Nanobody mutations against a VOC domain-containing protein

A tyrosine on one of the target's loops was the landmark of this site, a spot where two of the starting nanobody's binding loops met. The target was a VOC domain-containing protein, and the binder a 121-residue nanobody (VHH). All structures and outcomes here were computed, and no affinity was measured.

Target sequence: MKKVTGIGGVFFKCKDPKAMNEWYQKNLGIDAGQYGASFEWYEDAEGTKKGLTQWATFPDTSKYFDPSDKGFMINYRVENLEVLVGELKAGGVTILDAIETYDYGKFVHILDAEGNKIQLWEPID

Starting nanobody sequence: QVQLQESGGGLVQAGGSLRLSCAASGRIFRLDPVGWFRQAPGKEREFVAAITWASEITNYADSVKGRFTISRDNAKNTVYLQMNSLKPEDTAVYYCAAMRFFSSSREYDYWGQGTQVTVSS

Folding the sequences together gives this model.
Amino acid sequence: MKKVTGIGGVFFKCKDPKAMNEWYQKNLGIDAGQYGASFEWYEDAEGTKKGLTQWATFPDTSKYFDPSDKGFMINYRVENLEVLVGELKAGGVTILDAIETYDYGKFVHILDAEGNKIQLWEPID
Amino acid sequence: QVQLQESGGGLVQAGGSLRLSCAASGRIFRLDPVGWFRQAPGKEREFVAAITWASEITNYADSVKGRFTISRDNAKNTVYLQMNSLKPEDTAVYYCAAMRFFSSSREYDYWGQGTQVTVSS
Repeated sequence: MKKVTGIGGVFFKCKDPKAMNEWYQKNLGIDAGQYGASFEWYEDAEGTKKGLTQWATFPDTSKYFDPSDKGFMINYRVENLEVLVGELKAGGVTILDAIETYDYGKFVHILDAEGNKIQLWEPID
Repeated sequence: QVQLQESGGGLVQAGGSLRLSCAASGRIFRLDPVGWFRQAPGKEREFVAAITWASEITNYADSVKGRFTISRDNAKNTVYLQMNSLKPEDTAVYYCAAMRFFSSSREYDYWGQGTQVTVSS
């Protein structure tokens, strides 16, 4: 059974997020604008299930990535967060916080085998 | 449910200053951007300023550049609009608005009730 259904976010630190957003817009055509970029894609071949990937830059001073000392964090979309977290705990994975429920889904943070921070997201549409 | 509450409006003489606050509460993960709009009687609501959470980028309407400063205090979930050198043309109801960080629409989904700013000559 599939645990991760897609990438929900790619977040990285940089010295000057405004300048970096402009670089990506000019050179790669990513419309980061003022607010970051959002990429839509289809989970299925029939084009009936949409996924969303949020792309955003953060200043070097951001604490959003703590306790990881890496300059990035990946958000993975998951189908059933409570079930997955239960399995991860049983497997000895470090779970950084409690599952939090918001208007656009449930979130939790974990560490991978090398201490990279991961955000898990069960989306609400 | 996200709730936005403005405060700090009032009556001020031309050339004076006010600081507006927008406090966010409820089931908030991330609001990005958070911004200010204003609406004078008989006019359409217009953009004033916005600040992003992720990169702290600020944007201003031309009519307020150099006079207004937007800032945010993430620990308090509050965004501020410092309004200096106020003119009678700045008289309006000021609304706080916010987008969801994870949103494909890129539209402001959350709006406050508004706070009145009146600038007398």

Numbering is sequential along each chain, not an antibody scheme, and all mutations were in the nanobody. The landmark was the target's Tyr104, contacted by CDR1 and CDR3. The target also presented Phe11, Phe58, Phe107 and Trp121 on strands, Tyr64 on a helix and Tyr35 on another loop. Each design was made from, and compared with, the best design so far.

The first design carried T52L in CDR2, where threonine had rested against the target's Tyr35. Predicted affinity rose sharply, and the mutation was kept. Leucine lay against the same ring, probably offering it more nonpolar surface. Elsewhere, the binder's Arg27 reached the target's Glu100 and the backbone of binder Ser103 hydrogen-bonded to target Gln54, while binder Trp53 left target Tyr64.

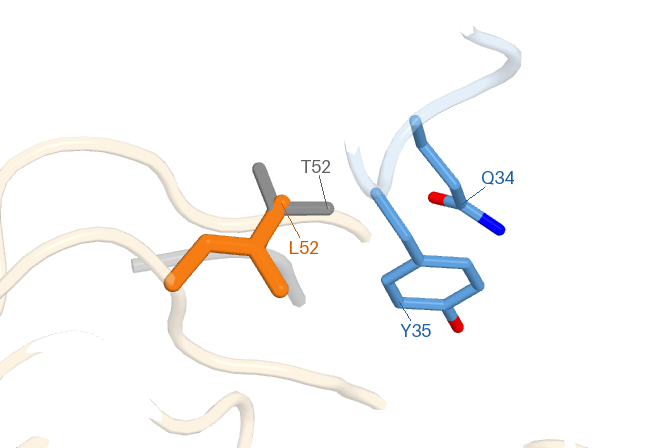
T52L beside the target's Gln34 and Tyr35, with the old side chain gray, the new one orange and target residues blue. Only one of the repeated predictions is pictured each time, with dashes for its possible hydrogen bonds; the text goes by what most predictions agree on, which may be fewer bonds.

S55M replaced a CDR2 serine that had no consistent contact with the target at this stage. It was predicted to weaken binding greatly and was dropped. The complex could not be modelled with confidence, so there were no contacts to interpret. The loop may have lacked room for a long side chain.

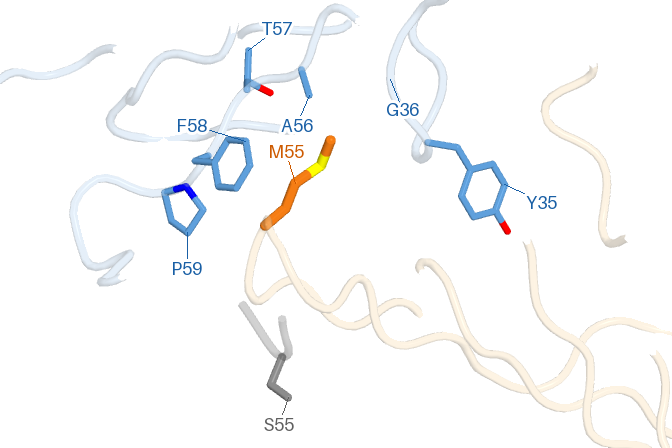
S55M laid onto the earlier design's pose, near the target's Tyr35, Phe58 and Pro59.

In CDR3, R100N shortened an arginine that lay against the target's Tyr104. This design ranked far worse and was discarded. Asparagine still touched the tyrosine, so the contacts alone did not explain the drop. Arginine's long chain and flat, charged tip may have suited the ring better than a short amide.

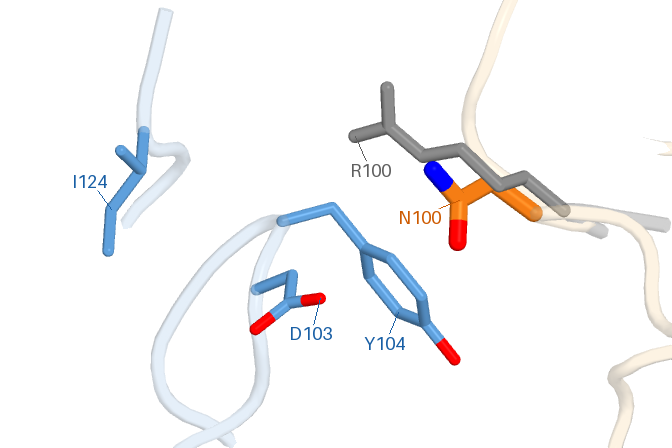
R100N with the target's Asp103 and Tyr104.

F29W enlarged the CDR1 phenylalanine that nestled among the target's Tyr102, Tyr104 and Phe107. The mutation was expected to hurt badly and was not kept. No reliable binding arrangement emerged, perhaps because the fused rings of tryptophan were too wide for the space.

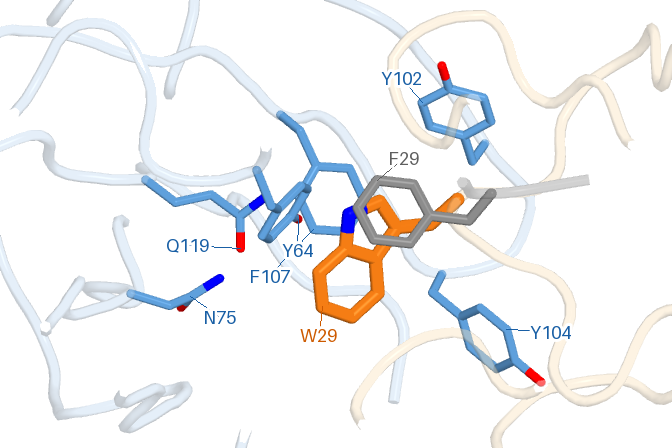
F29W among the target's Tyr64, Tyr102, Tyr104 and Phe107.

F29Y gave the same phenylalanine, with the same aromatic neighbours, a hydroxyl group. Predicted affinity hardly moved, so Phe29 stayed. Tyrosine preserved the packing and hydrogen-bonded to the target's Tyr64 and Gln119, while the backbone bond from binder Ser103 to target Gln54 was lost. The new bonds may only have repaid that loss and the cost of taking a hydroxyl out of water.

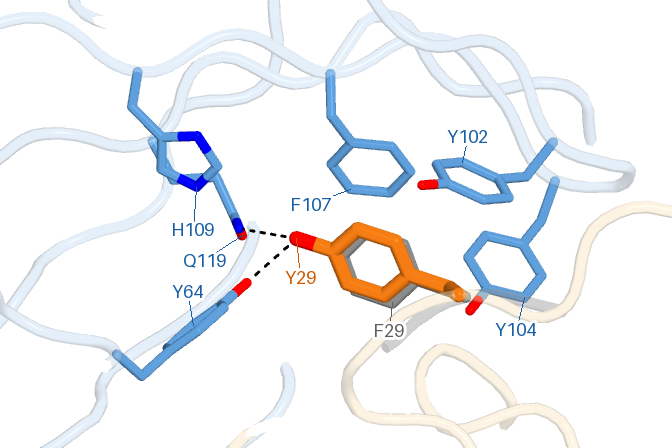
F29Y with the target's Tyr64, Tyr102, Tyr104, Phe107 and Gln119.

The next design combined R30S in CDR1 with W53E in CDR2. Arg30 had leaned on the target's Tyr64, while Trp53 had lain against target Tyr35 and Phe58 and hydrogen-bonded to the backbone of target Thr57. The pair was predicted to strengthen binding, and both were carried forward. Ser30 only grazed Tyr64 and Glu53 held no lasting contact. However, the backbone of binder Ala54 now bonded to target Ser62, and binder Ser55 met target Pro59. Removing bulk may have let CDR2 settle differently, though neither mutation could be credited alone.

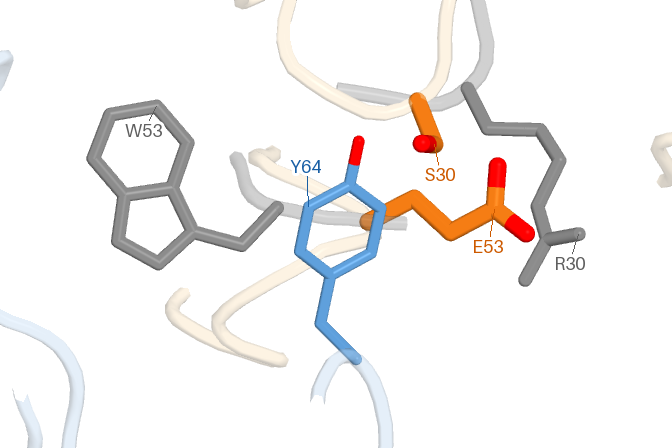
R30S and W53E near the target's Tyr64, with the old binder laid onto the new pose.

I57V trimmed a CDR2 isoleucine that touched the target's Pro59. The design ranked about level with the best design so far, and isoleucine was retained. Valine scarcely reached the proline, which suggested that this contact contributed little.

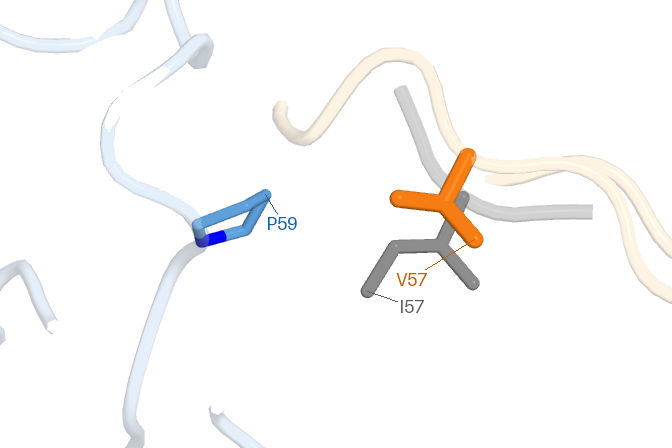
I57V next to the target's Pro59.

R27F and D32Y were made together in CDR1. Arg27 had formed a salt bridge with the target's Glu100 and lain against its Tyr102, and Asp32 had both packed against and hydrogen-bonded to target Tyr104. Predicted affinity fell steeply, and neither was kept. The variant had no dependable modelled position on the target. Losing the salt bridge, losing the hydrogen bond or crowding the loop with rings could each have been responsible.

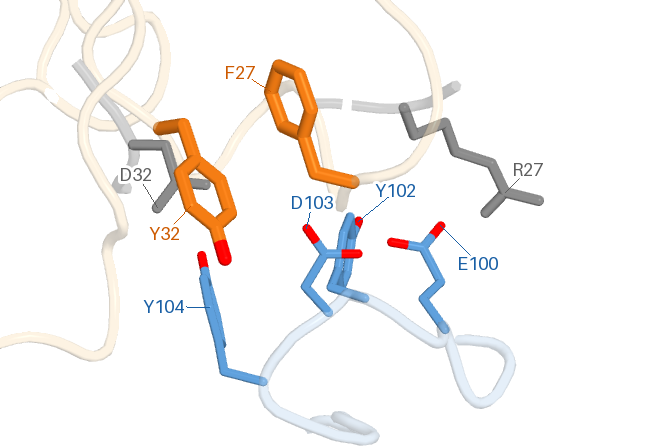
R27F and D32Y laid onto the earlier design's pose, with the target's Glu100, Tyr102, Asp103 and Tyr104.

S55M was then made in the background containing R30S and W53E, where Ser55 sat against the target's Phe58 and Pro59. This time it was expected to help, and it joined the best design so far. Methionine packed against the target's Tyr35 and Phe58, and the binder's Glu56 gained contacts with target Pro59 and Thr61, including a hydrogen bond to the threonine. Binder Ile57 left Pro59, and hydrogen bonds from binder Ser103 to target Gln54 and from binder Tyr108 to target Tyr35 disappeared. Methionine's two aromatic partners had earlier been touched by Trp53, so removing the tryptophan plausibly made room for it. That would account for the opposite outcomes of the same mutation.

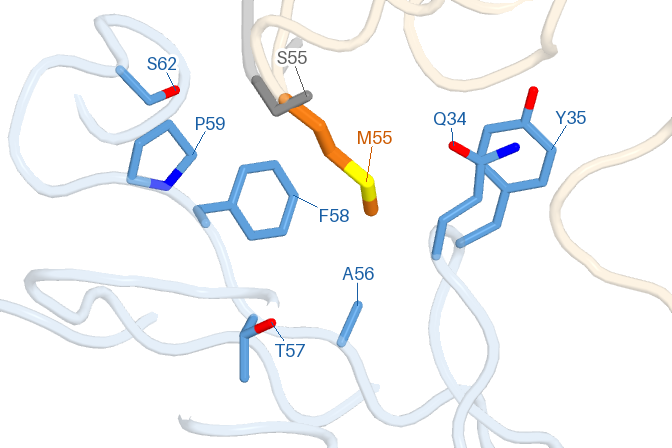
S55M with the target's Tyr35, Phe58 and Pro59.

Y108W altered a CDR3 tyrosine that by now only brushed the target's Tyr35. It made no appreciable difference to predicted binding and was left out. Tryptophan found no stable partner, and binder Tyr110 stopped packing against target Asp103. The larger ring apparently had little to gain at this edge of the interface.

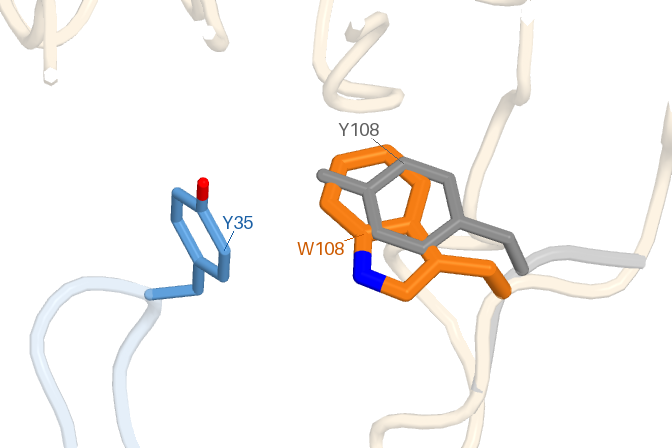
Y108W near the target's Tyr35.

Further along CDR3, Y110L removed a tyrosine that touched the target's Asp103 and hydrogen-bonded to it. The ranking was essentially unchanged, and Tyr110 remained. Leucine made no persistent contact, implying that the bond had been worth little, perhaps because water could replace it.

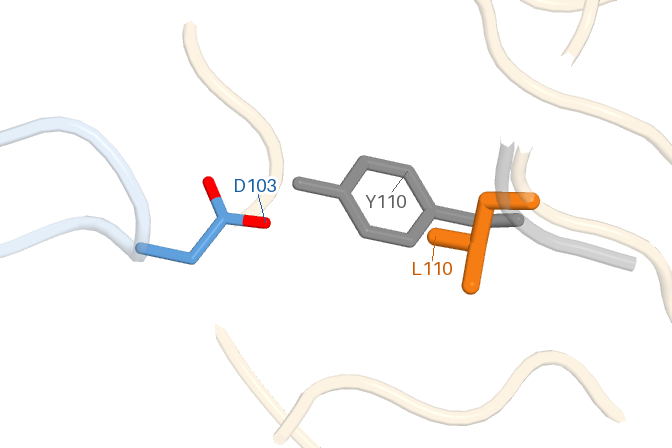
Y110L near the target's Asp103.

Another design paired E56T in CDR2 with F102T in CDR3. Glu56 had packed against the target's Pro59 and Thr61, with hydrogen bonds to Thr61 and the backbone of target Ser62. Phe102 had been surrounded by the target's Phe11, Gln54, Asn75, Tyr104, Phe107 and Trp121. Together the mutations were predicted to weaken binding severely, and both were dropped. Thr56 was almost out of reach of the old partners, and Thr102 kept only Tyr104 and Trp121. The binder's Phe101 picked up target Tyr104, Phe107 and Trp121, apparently without making up the loss. An underfilled aromatic pocket was a likely cause, but the lost Glu56 bonds could have mattered too.

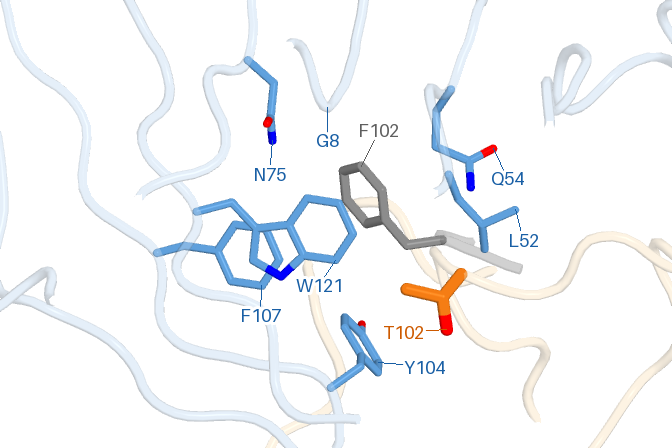
F102T among the target's Gln54, Asn75, Tyr104, Phe107 and Trp121.

D32Y was next combined with L52F. Asp32 had been hydrogen-bonded to the target's Tyr104, and Leu52 had covered target Tyr35. This design ranked worse and was set aside. Tyr32 packed against the target's Tyr102 and Tyr104 and bonded to its Asp103, while Phe52 stayed on Tyr35. CDR1 rearranged: binder Leu31 gained target Tyr102, Tyr104 and Phe107, binder Phe29 lost the latter two, and binder Arg27 lost Tyr102. Displacing Phe29 may have outweighed the new contacts. Both designs containing D32Y fared poorly, but it was never tested alone.

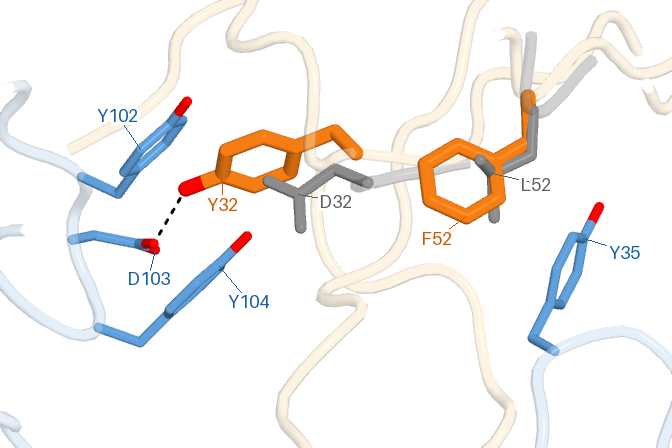
D32Y and L52F with the target's Tyr35, Tyr102, Asp103 and Tyr104.

L52M exchanged the leucine on the target's Tyr35 for a more flexible side chain. It was expected neither to help nor to hurt, and leucine stayed. Methionine contacted the same ring, consistent with a position suited to a medium-sized nonpolar residue.

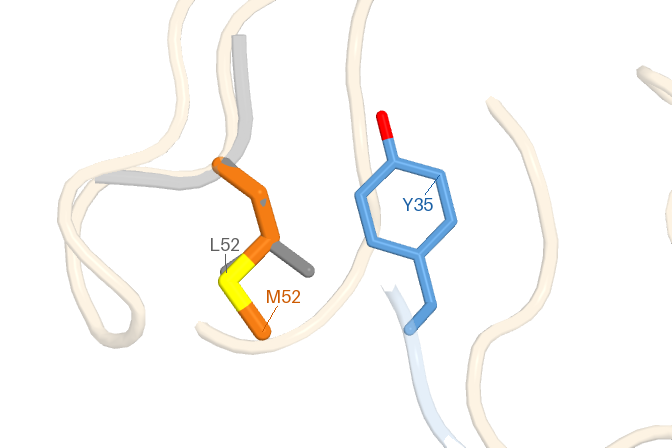
L52M against the target's Tyr35.

N59T changed a CDR2 asparagine that hydrogen-bonded to the target's Gln34. Predicted affinity held roughly steady, and the mutation was not adopted. Threonine also bonded to Gln34, so either small polar side chain seemed adequate.

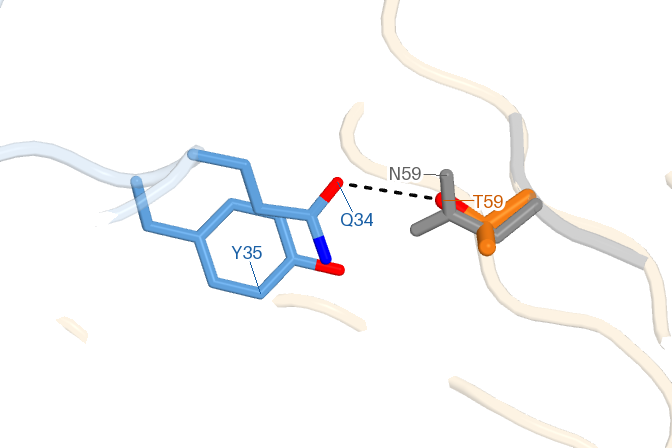
N59T with the target's Gln34 and Tyr35.

The best design overall carried R30S, T52L, W53E and S55M. It ranked far better than the starting nanobody, and its interface was predicted with confidence.

Final nanobody sequence: QVQLQESGGGLVQAGGSLRLSCAASGRIFSLDPVGWFRQAPGKEREFVAAILEAMEITNYADSVKGRFTISRDNAKNTVYLQMNSLKPEDTAVYYCAAMRFFSSSREYDYWGQGTQVTVSS

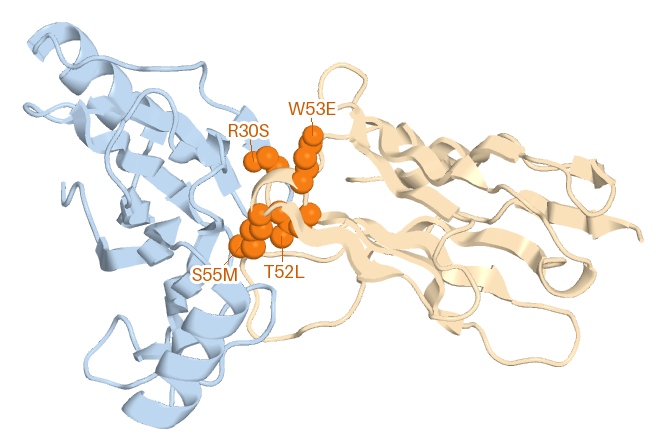
The final complex, with the target pale blue, the binder pale orange and side chains that differ from the start as orange spheres.

Overall, the predictions favored a binder that covered the target's aromatic residues with side chains of fitting size. Around the target's Tyr104 and Phe107, they favored phenylalanine or tyrosine at binder position 29, with arginine at 100 beside Tyr104. At the target's Tyr35, they favored leucine or methionine at binder position 52. Methionine at 55, reaching target Phe58 as well, was favored only once Arg30 and Trp53 had given way to serine and glutamate.

The binder's Phe102 in the aromatic pocket, along with its polar contacts through Arg27, Asp32 and Glu56, looked worth preserving, although each was changed only as part of a pair. Binder positions 57, 59, 108 and 110 tolerated the substitutions tried. The predictions argued against tryptophan at 29, asparagine at 100, shrinking 56 and 102 together, and introducing tyrosine at 32 alongside phenylalanine at 27 or 52.